The site on the bacterial UPF0310 protein SNE_A15580 poses a mixed chemical problem. Built largely from loops, it sets exposed hydrophobic side chains among charged residues and backbone groups, so a binder must cover the former while replacing the water it strips from the latter. All structures and binding effects described here are computed, not measured.

Target sequence: MRYWLGVVSKEHVQKGMEGGFAQVCHGKKGPLMKMVTGDGFVYYSPRVSLFGKDLCKCFTAIGTIKTGKVYQVEMTPDFHPYRIDIDYFPSQDVPIADLMDQLELTQHKSWGMQLRRGLIEICPEDFSTISKAMQL

Starting nanobody (VHH): EVQLVESGGGLVQPGGSLRLSCAASDYTFRYYGIGWYRQAPGKGREFVAAIYLDGSTRYADSVKGRFTISRDNSKNTVYLQMNSLRAEDTAVYYCAAQSESEDEPSYWGQGTQVTVSS

Predicted structure:
């Protein structure tokens, strides 16, 4: 079982929660192809929306990979992103600052650069820590 | 690396129109949201408008109804149509590129001057 951290704005997380899906890394297929049914998935959002005033810097959604099937949608004639379906849990947003000393992820000096990759794998212990903070 | 080049600035009378362009040197431009900012002398940089990958847009209240942002991915270019220009629109206009995984824009243009004066 693997555990994934996706990075998108909170506005886009909310669309994914409403639709029951995840879309990461500019809508690319490759990143999603590594995921399998039952894998853990958590979103981190640096901001509420692109170009907006409001920072977020929270974990904003959490769940499990539902089917492991990657599919393509047409959002516009020029934008056809890939998605994977998620069983999202009810959760509360948690600032990453509240977990800074507890996560293996945040012990690396370059952890901010890793998040800019848009999708990374995290250890089971970090997923458990984040999960507990978001759901109690 | 994305290089952004603004053009289309100039001198215009109040009530006039200008169309700014933000051209990118790299086809990966289409993976970024694009925003316009402006900065008047002695003031901070302020948000003007943005266009996202899904075609949705956002505008500052001060320009809503007068400015229209649009995107042509075949030309790697974003446009800002500025109508009903006012003296307070005088500024250097910058375009910026930001991805969903970033907390601030990664790429900025050099800017283009817009001057609204009679």
């Amino acid at each position: 079982m693997r555990y994934w951290l996706g990075v998108v704005s909170k506005e886009h997380v909310q669309k994914g929660m409403e639709g029951g899906f995840a879309q990461v890394c500019h809508g690319k297929k490759g990143p999603l192809m590594k995921m399998v049914t039952g894998d853990g998935f958590v979103y981190y959002s640096p901001r509420v929306s692109l170009f907006g005033k409001d920072l977020c810097k929270c974990f904003t959604a959490i769940g499990t990979i539902k089917t492991g099937k990657v599919y393509q949608v047409e959002m516009t004639p020029d934008f056809h992103p890939y998605r994977i379906d998620i069983d999202y849990f009810p959760s509360q947003d948690v600032p990453i600052a509240d977990l800074m000393d507890q996560l293996e992820l945040t012990q690396h000096k370059s952890w901010g650069m890793q998040l800019r990759r848009g999708l990374i794998e995290i250890c089971p212990e970090d997923f458990s820590t984040i999960s507990k903070a978001m759901q109690l | 690396e994305v290089q952004l080049v603004e053009s289309g600035g100039g001198l215009v009378q109040p009530g006039g129109s200008l169309r700014l362009s933000c051209a990118a040197s790299d086809y990966t431009f289409r993976y970024y949201g694009i925003g316009w900012y402006r900065q008047a002398p002695g003031k901070g940089r302020e948000f003007v408008a943005a266009i996202y990958l899904d075609g949705s847009t956002r505008y500052a209240d001060s320009v809503k109804g007068r400015f229209t942002i649009s995107r042509d991915n075949s030309k790697n270019t974003v446009y800002l149509q500025m109508n009903s220009l006012r003296a307070e629109d005088t500024a250097v206009y910058y375009c910026a590129a930001q991805s969903e995984s970033e907390d601030e824009p990664s790429y900025w243009g050099q800017g283009t001057q817009v001057t609204v004066s009679s």

Residues are numbered sequentially along each chain, not by an antibody scheme. At the start, binder Tyr37, Phe47, Ala50, Tyr52, Gln98 and Pro105 surround target Phe51. CDR1 meets target His26 and Lys28, while CDR3 reaches target Ser9, Arg47 and Arg116.

## Mutant 1: Y31D/E100D/D103E

In the starting binder, Tyr31 rests against target His26 and Lys28, Glu100 hydrogen-bonds to target Ser9, and the Asp103 backbone bonds to target Arg47. The modelled interface improves, making this mutant the running best.

Asp31 forms a salt bridge with target Lys28, and the longer Glu103 reaches target Lys57 for another. Asp100 adds a hydrogen bond to target His12 and pairs its backbone with that of Ser9. Charge pairing and a closer fit probably help, though their shares cannot be separated.

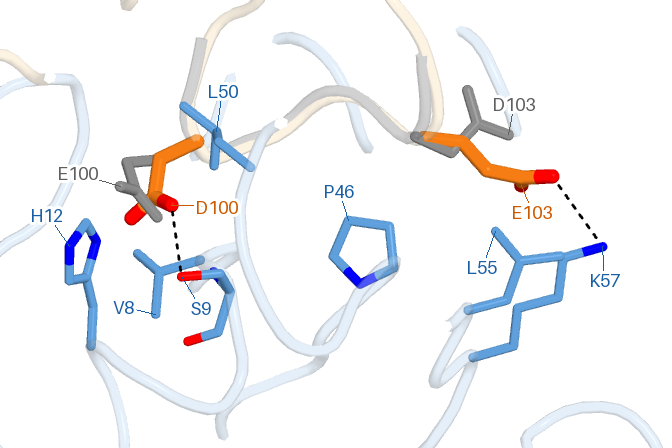
E100D and D103E near target Ser9, His12 and Lys57, with old side chains gray, new ones orange and target residues blue. Each close-up shows one of several predicted models, with close polar atoms joined by dashes; the text goes by what most predictions agree on, which may be fewer bonds.

## Mutant 2: G35L/Y52N/D54W/Q98R

Binder Gly35 grazes target Phe51, Tyr52 and Gln98 hold target Leu50 and Phe51, and Asp54 pairs with target Lys15. The calculation disfavors the mutant.

Leu35 reaches target Phe51, but binder Tyr37 and Phe47 lose it, suggesting that added bulk displaces existing packing. The Lys15 salt bridge disappears, and Arg98 sits near target Arg47, where repulsion is likely.

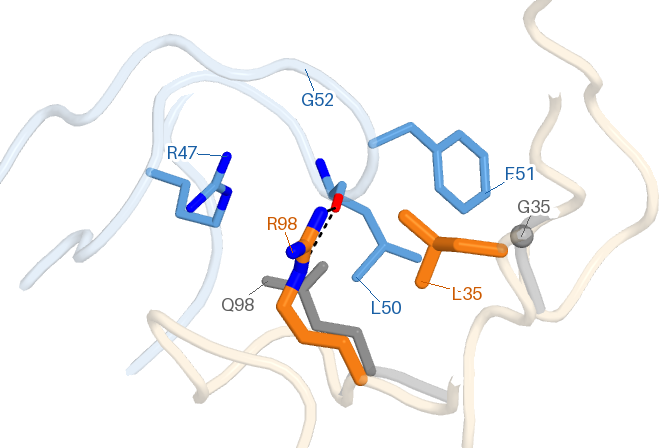
Q98R and G35L beside target Arg47, Leu50 and Phe51.

## Mutant 3: D31Y/A50P/S101F

Binder Asp31 pairs with target Lys28, Ala50 touches target Phe51, and Ser101 hydrogen-bonds to the backbone of target Arg116. The predicted effect is negative, so mutant 1 remains the running best.

Pro50 keeps its contact, and Phe101 spreads over a target patch including Val7, Cys25 and Gly118. That wider coverage may not repay the lost Lys28 salt bridge and Arg116 hydrogen bond, and proline may also strain its strand.

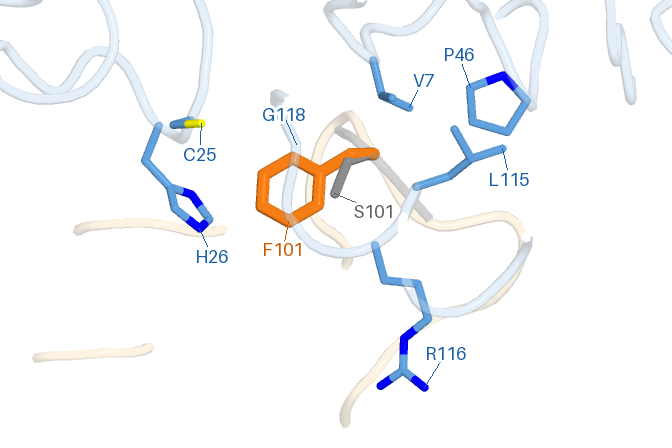
S101F among target Val7, Cys25, His26, Arg116 and Gly118.

## Mutant 4: G33A/R58K/Q98D/S101E

Binder Gly33 lies at the edge of target Leu50 and Phe51. Arg58 and Gln98 hydrogen-bond to the target backbone at Phe51, as Ser101 does at Arg116. The mutant is a better predicted binder, and all four mutations are carried forward.

Asp98 keeps the backbone bond and adds a salt bridge to target Arg47. Ala33 meets target Phe51 and Glu101 bonds to target His26, while Lys58 gives up the arginine's hydrogen bond. An acid beside Arg47 and a methyl group against Phe51 are plausible sources of the gain.

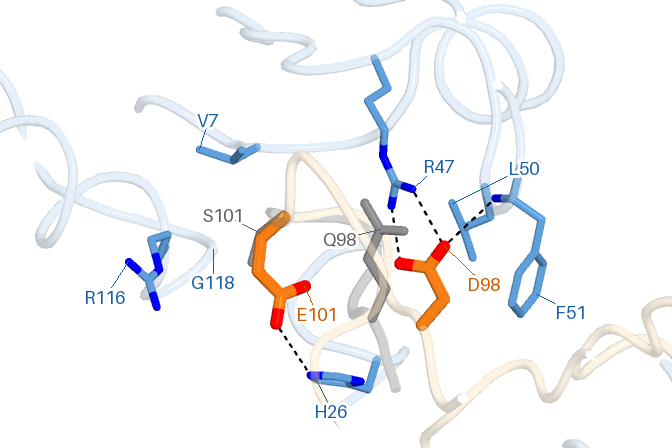
S101E and Q98D with target Val7, His26, Arg47, Phe51 and Arg116.

## Mutant 5: D31S/Y52V/E101Q

Binder Asp31 pairs with target Lys28, Tyr52 covers target Leu50 and Phe51, and Glu101 bonds to target His26. The predicted effect is about neutral, and mutant 4 stays the running best.

Ser31 loses the salt bridge, and Val52 retains only packing against Leu50. New hydrogen bonds may compensate: Gln101 and Lys58 reach the target backbone at Arg116 and Leu50, and binder Asn73 reaches target Asp78.

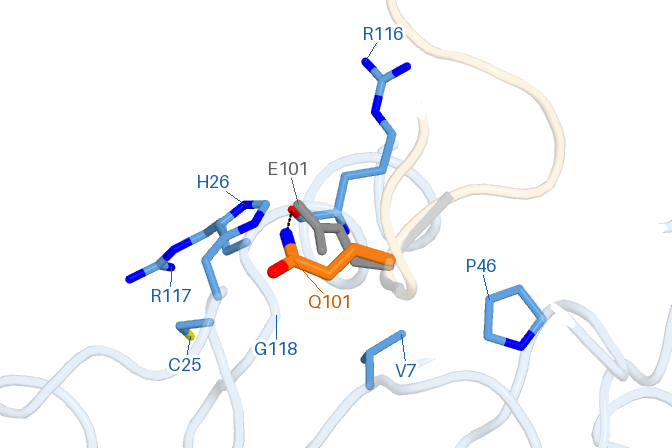
E101Q near target Val7, His26, Arg116 and Gly118.

## Mutant 6: A33M/A96F/S99E/D100F

Binder Ala33 and, marginally, Ala96 touch target Phe51. The Ser99 backbone bonds to target Arg47, and Asp100 to target Ser9 and His12. The calculation strongly disfavors this combination.

No reliable binding arrangement emerges, so new contacts cannot be assigned. Every replacement is larger, which suggests crowding, and phenylalanine cannot supply the side-chain hydrogen bonds of Asp100.

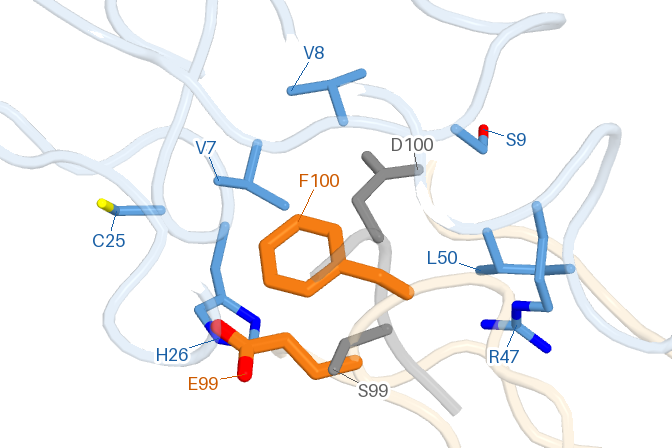
D100F and S99E laid onto the earlier design's pose, near target Ser9, His26 and Arg47.

## Mutant 7: D31E/D54H/S99W/E102R

Binder Asp31, Asp54 and Glu102 pair with target Lys28, Lys15 and Arg116 respectively, and the Ser99 backbone bonds to target Arg47. The mutant is a far poorer predicted binder.

Its placement is too uncertain for contacts to explain the result. Removing two acids and adding an arginine near basic target residues could be costly, as could fitting tryptophan into a serine's space.

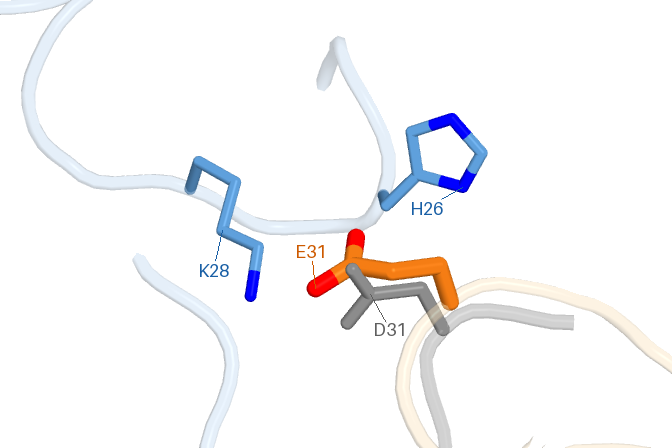
D31E laid onto the earlier design's pose, beside target His26 and Lys28.

## Mutant 8: T28I/E102L

Binder Thr28 has no lasting target contact, while Glu102 forms a salt bridge with target Arg116 and bonds through its backbone to target Arg47. The calculation favors the mutant, which becomes the running best.

Ile28 also stays clear of the target, and Leu102 keeps only the backbone bond. Elsewhere, binder Tyr52 exchanges target Phe51 for His12, Lys58 bonds to the backbone of target Leu50, and Glu101 loses its bond to target His26. These contacts do not readily explain the gain, but the Arg116 salt bridge appears dispensable.

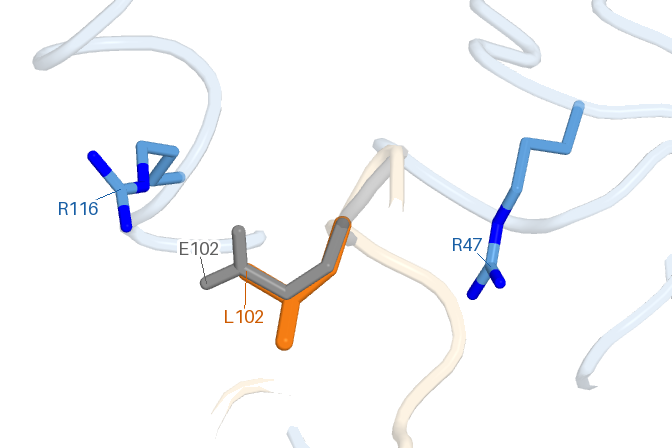
E102L beside target Arg47 and Arg116.

## Mutant 9: Y32G/G35Y/D98E

Binder Tyr32 leans on target His26, Gly35 skims target Phe51, and Asp98 links target Arg47, Leu50 and Phe51. The predicted effect is strongly negative.

The complex cannot be modelled with confidence. Tyrosine at position 35 may crowd target Phe51, glycine may loosen CDR1, and glutamate may carry the charge at 98 too far out.

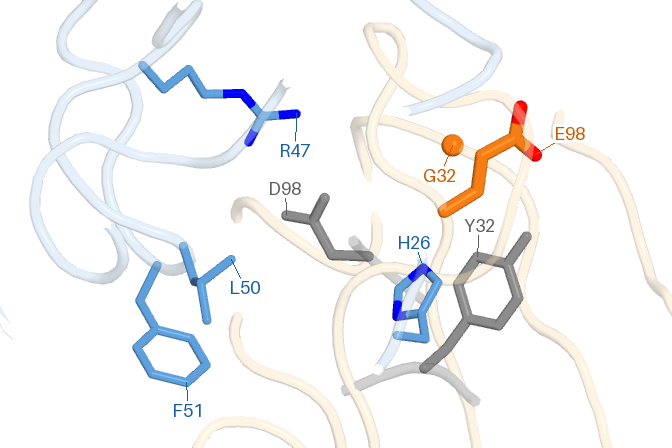
D98E and Y32G with target His26, Arg47, Leu50 and Phe51.

## Mutant 10: Y52R/D98L

Binder Tyr52 lies against target His12 and Leu50 and bonds to the latter's backbone, while Asp98 pairs with target Arg47. The mutant is heavily disfavored by the calculation.

There is no trustworthy structure to inspect. Leucine cannot form the salt bridge, and arginine adds positive charge near an already basic surface, so an electrostatic mismatch is plausible.

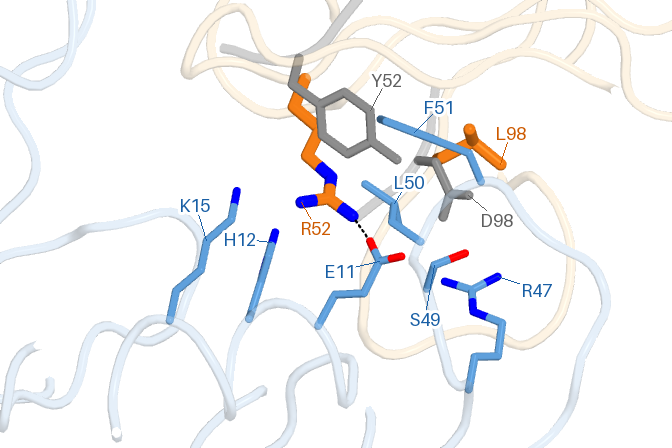
Y52R and D98L near target His12, Lys15, Arg47, Leu50 and Phe51.

## Mutant 11: R30Y/Y52L/D54L/L102F

Binder Arg30 sits near the like charge of target Lys28, and Tyr52 touches target His12 and Leu50. Asp54 meets target Met75 and Phe79, and the Leu102 backbone bonds to target Arg47. The modelled interface deteriorates.

Tyr30 and Leu52 make no persistent contact, Leu54 keeps the aspartate's neighbours, and Phe102 adds packing against target Arg116. Losing the Tyr52 contacts may outweigh both that packing and any relief of repulsion.

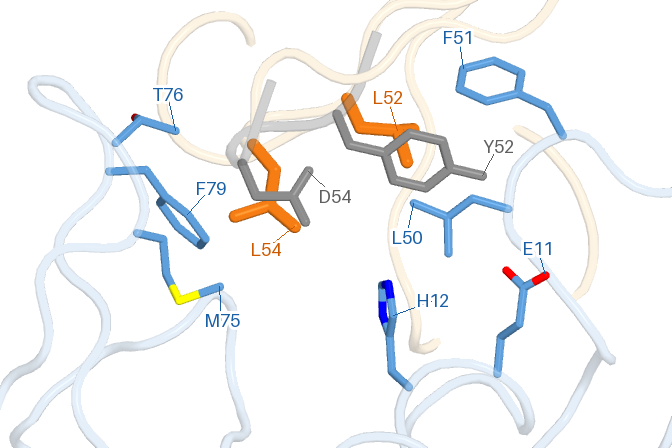
D54L and Y52L with target His12, Leu50, Met75 and Phe79.

## Mutant 12: Y52S/L53F/L102W

Binder Tyr52 spans target His12 and Leu50, Leu53 touches target Phe79, and Leu102 offers its backbone to target Arg47. The result is a much poorer predicted binder.

Phe53 keeps Phe79 and Trp102 reaches target Arg116, but Ser52 falls out of contact. Binder Asp98 also loses target Leu50, and Asp100 its backbone pairing with target Ser9. Larger aromatics elsewhere apparently cannot offset a loosened hold around Leu50.

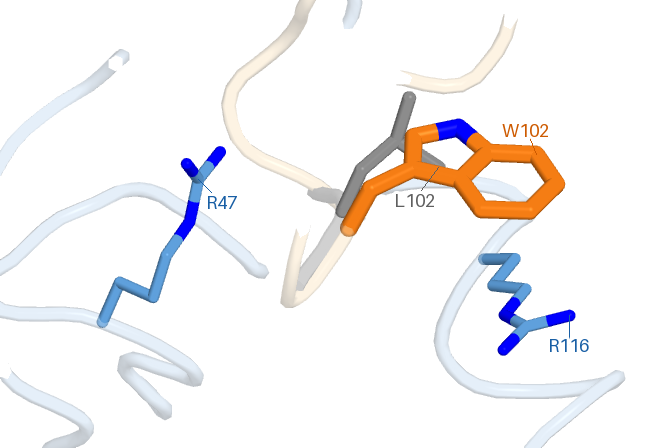
L102W next to target Arg47 and Arg116.

## Mutant 13: Y52G/E101R

Binder Tyr52 engages target His12 and Leu50, and Glu101 lies along target Val7 and Arg116. The predicted effect is negative, leaving mutant 8 as the running best.

Arg101 keeps that packing, adds target Gly118 and bonds to the Arg116 backbone. Gly52 contributes no stable contact, and CDR1 loses part of its hold on target His26. Either the missing ring or the added positive charge could be responsible.

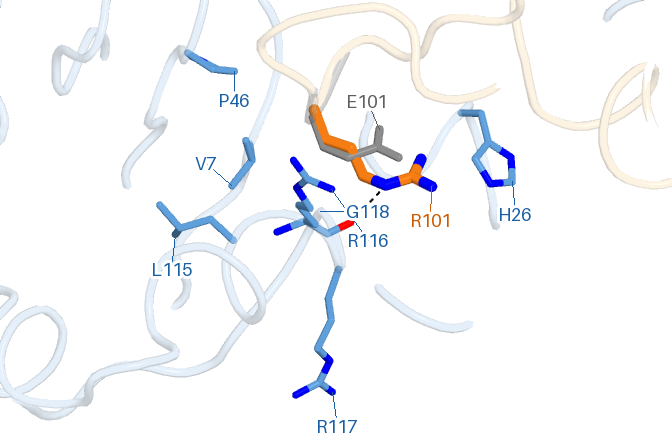
E101R among target Val7, His26, Arg116 and Gly118.

## Mutant 14: Y32L/P105Q

Binder Tyr32 rests on target His26, while Pro105 only brushes target Arg47 and Phe51. The calculation disfavors the pair.

Leu32 scarcely reaches His26, and Gln105 remains as peripheral as the proline. The cost may come from lost aromatic packing, from a more flexible CDR3, or from both.

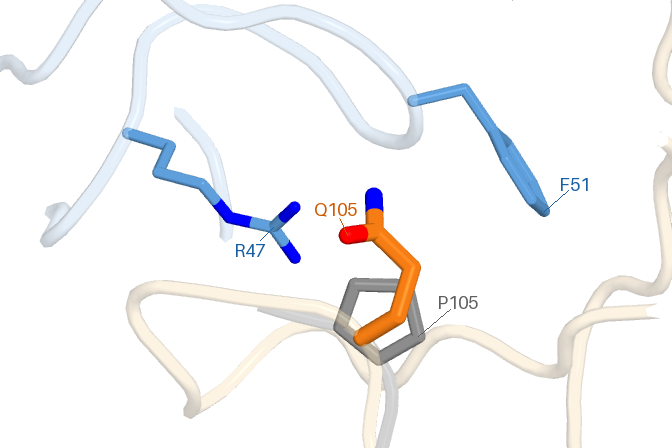
P105Q near target Arg47 and Phe51.

## Mutant 15: D98Q/S99D/D100E/L102S

Binder Asp98 and the backbones of Ser99 and Leu102 all engage target Arg47, while Asp100 bonds to target Ser9 and His12. This mutant is a poorer predicted binder.

Gln98 keeps target Leu50 and Phe51 but loses the salt bridge. Asp99 touches target His26, and neither it nor Ser102 retains the Arg47 bond, although binder Glu103 gains one. Glu100 loses the backbone pairing with Ser9. The acid count is unchanged, which suggests that placement matters beyond net charge.

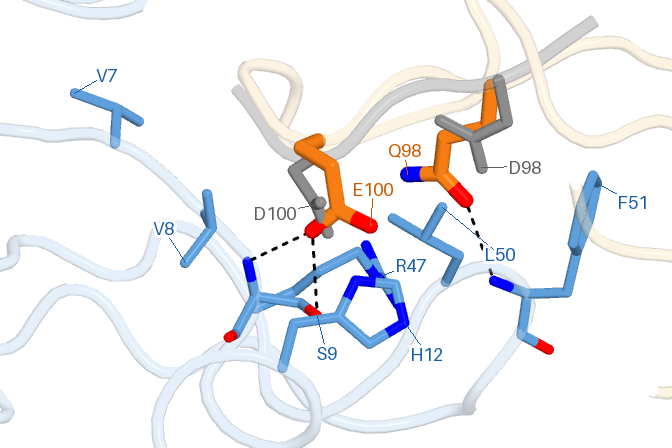
D100E and D98Q with target Ser9, His12, Arg47, Leu50 and Phe51.

## Mutant 16: D98Q/E101S/E103D

These mutations restore three starting residues. Binder Asp98 pairs with target Arg47, Glu101 touches target Val7 and Arg116, and Glu103 by now only skirts a target patch that includes Lys57. The modelled interface deteriorates sharply.

Gln98, Ser101 and Asp103 each find a hydrogen bond, but the Arg47 salt bridge is gone. Binder Tyr52 and Lys58 release the backbone of target Leu50, and Asp100 loses its backbone pairing with target Ser9. Reduced negative charge and a disturbed fit probably combine.

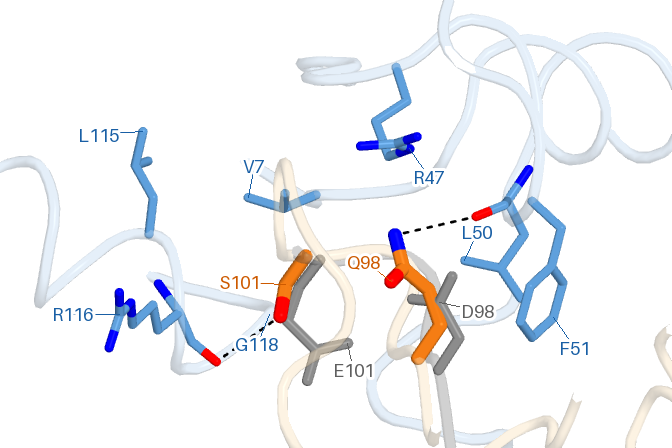
E101S and D98Q beside target Val7, Arg47, Leu50, Phe51 and Arg116.

## Mutant 17: Y52L/D98Q/E101S/E103S

Binder Tyr52 contacts target His12 and Leu50, Asp98 pairs with target Arg47, Glu101 meets target Val7 and Arg116, and Glu103 is marginal. The predicted effect is large and negative.

Leu52 touches only Leu50, Gln98 lacks the salt bridge, and Ser101 bonds to the Arg116 backbone. The Ser103 backbone bonds to Arg47, but those of binder Ser99 and Leu102 no longer do. Removing three acids likely leaves CDR3 poorly matched to this basic surface.

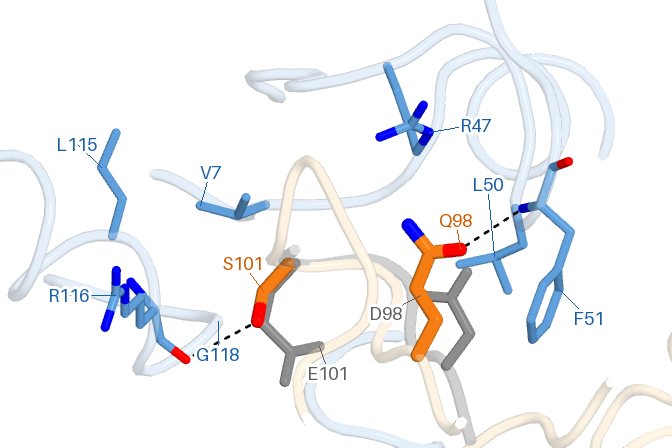
E101S and D98Q shown with target Val7, Arg47, Phe51 and Arg116.

## The overall best design

Mutant 8 is the overall best, a far better predicted binder than the starting nanobody, with a confidently modelled interface. It carries T28I/Y31D/G33A/R58K/Q98D/E100D/S101E/E102L/D103E.

Final sequence: EVQLVESGGGLVQPGGSLRLSCAASDYIFRDYAIGWYRQAPGKGREFVAAIYLDGSTKYADSVKGRFTISRDNSKNTVYLQMNSLRAEDTAVYYCAADSDELEEPSYWGQGTQVTVSS

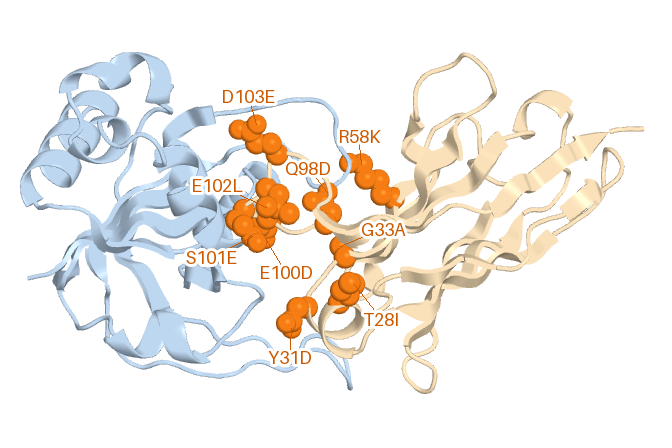
The whole final complex, with the target pale blue, the binder pale orange and side chains that differ from the start as orange spheres.

## What this target wants

Because every mutant combines mutations, preferences at single positions are inferences. The predictions favor a hydrophobic cradle for target Phe51, formed by binder Tyr37 and Phe47 with small residues at 33, 35 and 50. They also favor tyrosine at 32 against target His26, and at 52 against target His12 and Leu50, although valine at 52 is tolerated in one combination. Binder Leu53 and Asp54 cover target Phe79.

Around this core, the calculation prefers short, well-placed acids: Asp98 for target Arg47, Asp100 for target Ser9 and His12, and Asp31 for target Lys28. Every mutant that replaces Asp98 is disfavored, even the one with glutamate, whereas serine at 31 and glutamine at 101 appear in a neutral mutant. Glu101 and Glu103 accompany predicted gains, but their roles are less clear. Positions 99 and 102 hold target Arg47 through their backbones, and 102 needs no acid.

The predictions argue against crowding the cradle, putting bulky aromatics at 99 or 100, adding arginine to CDR3 near the target's basic residues, and trading fitted polar contacts for more hydrophobic surface.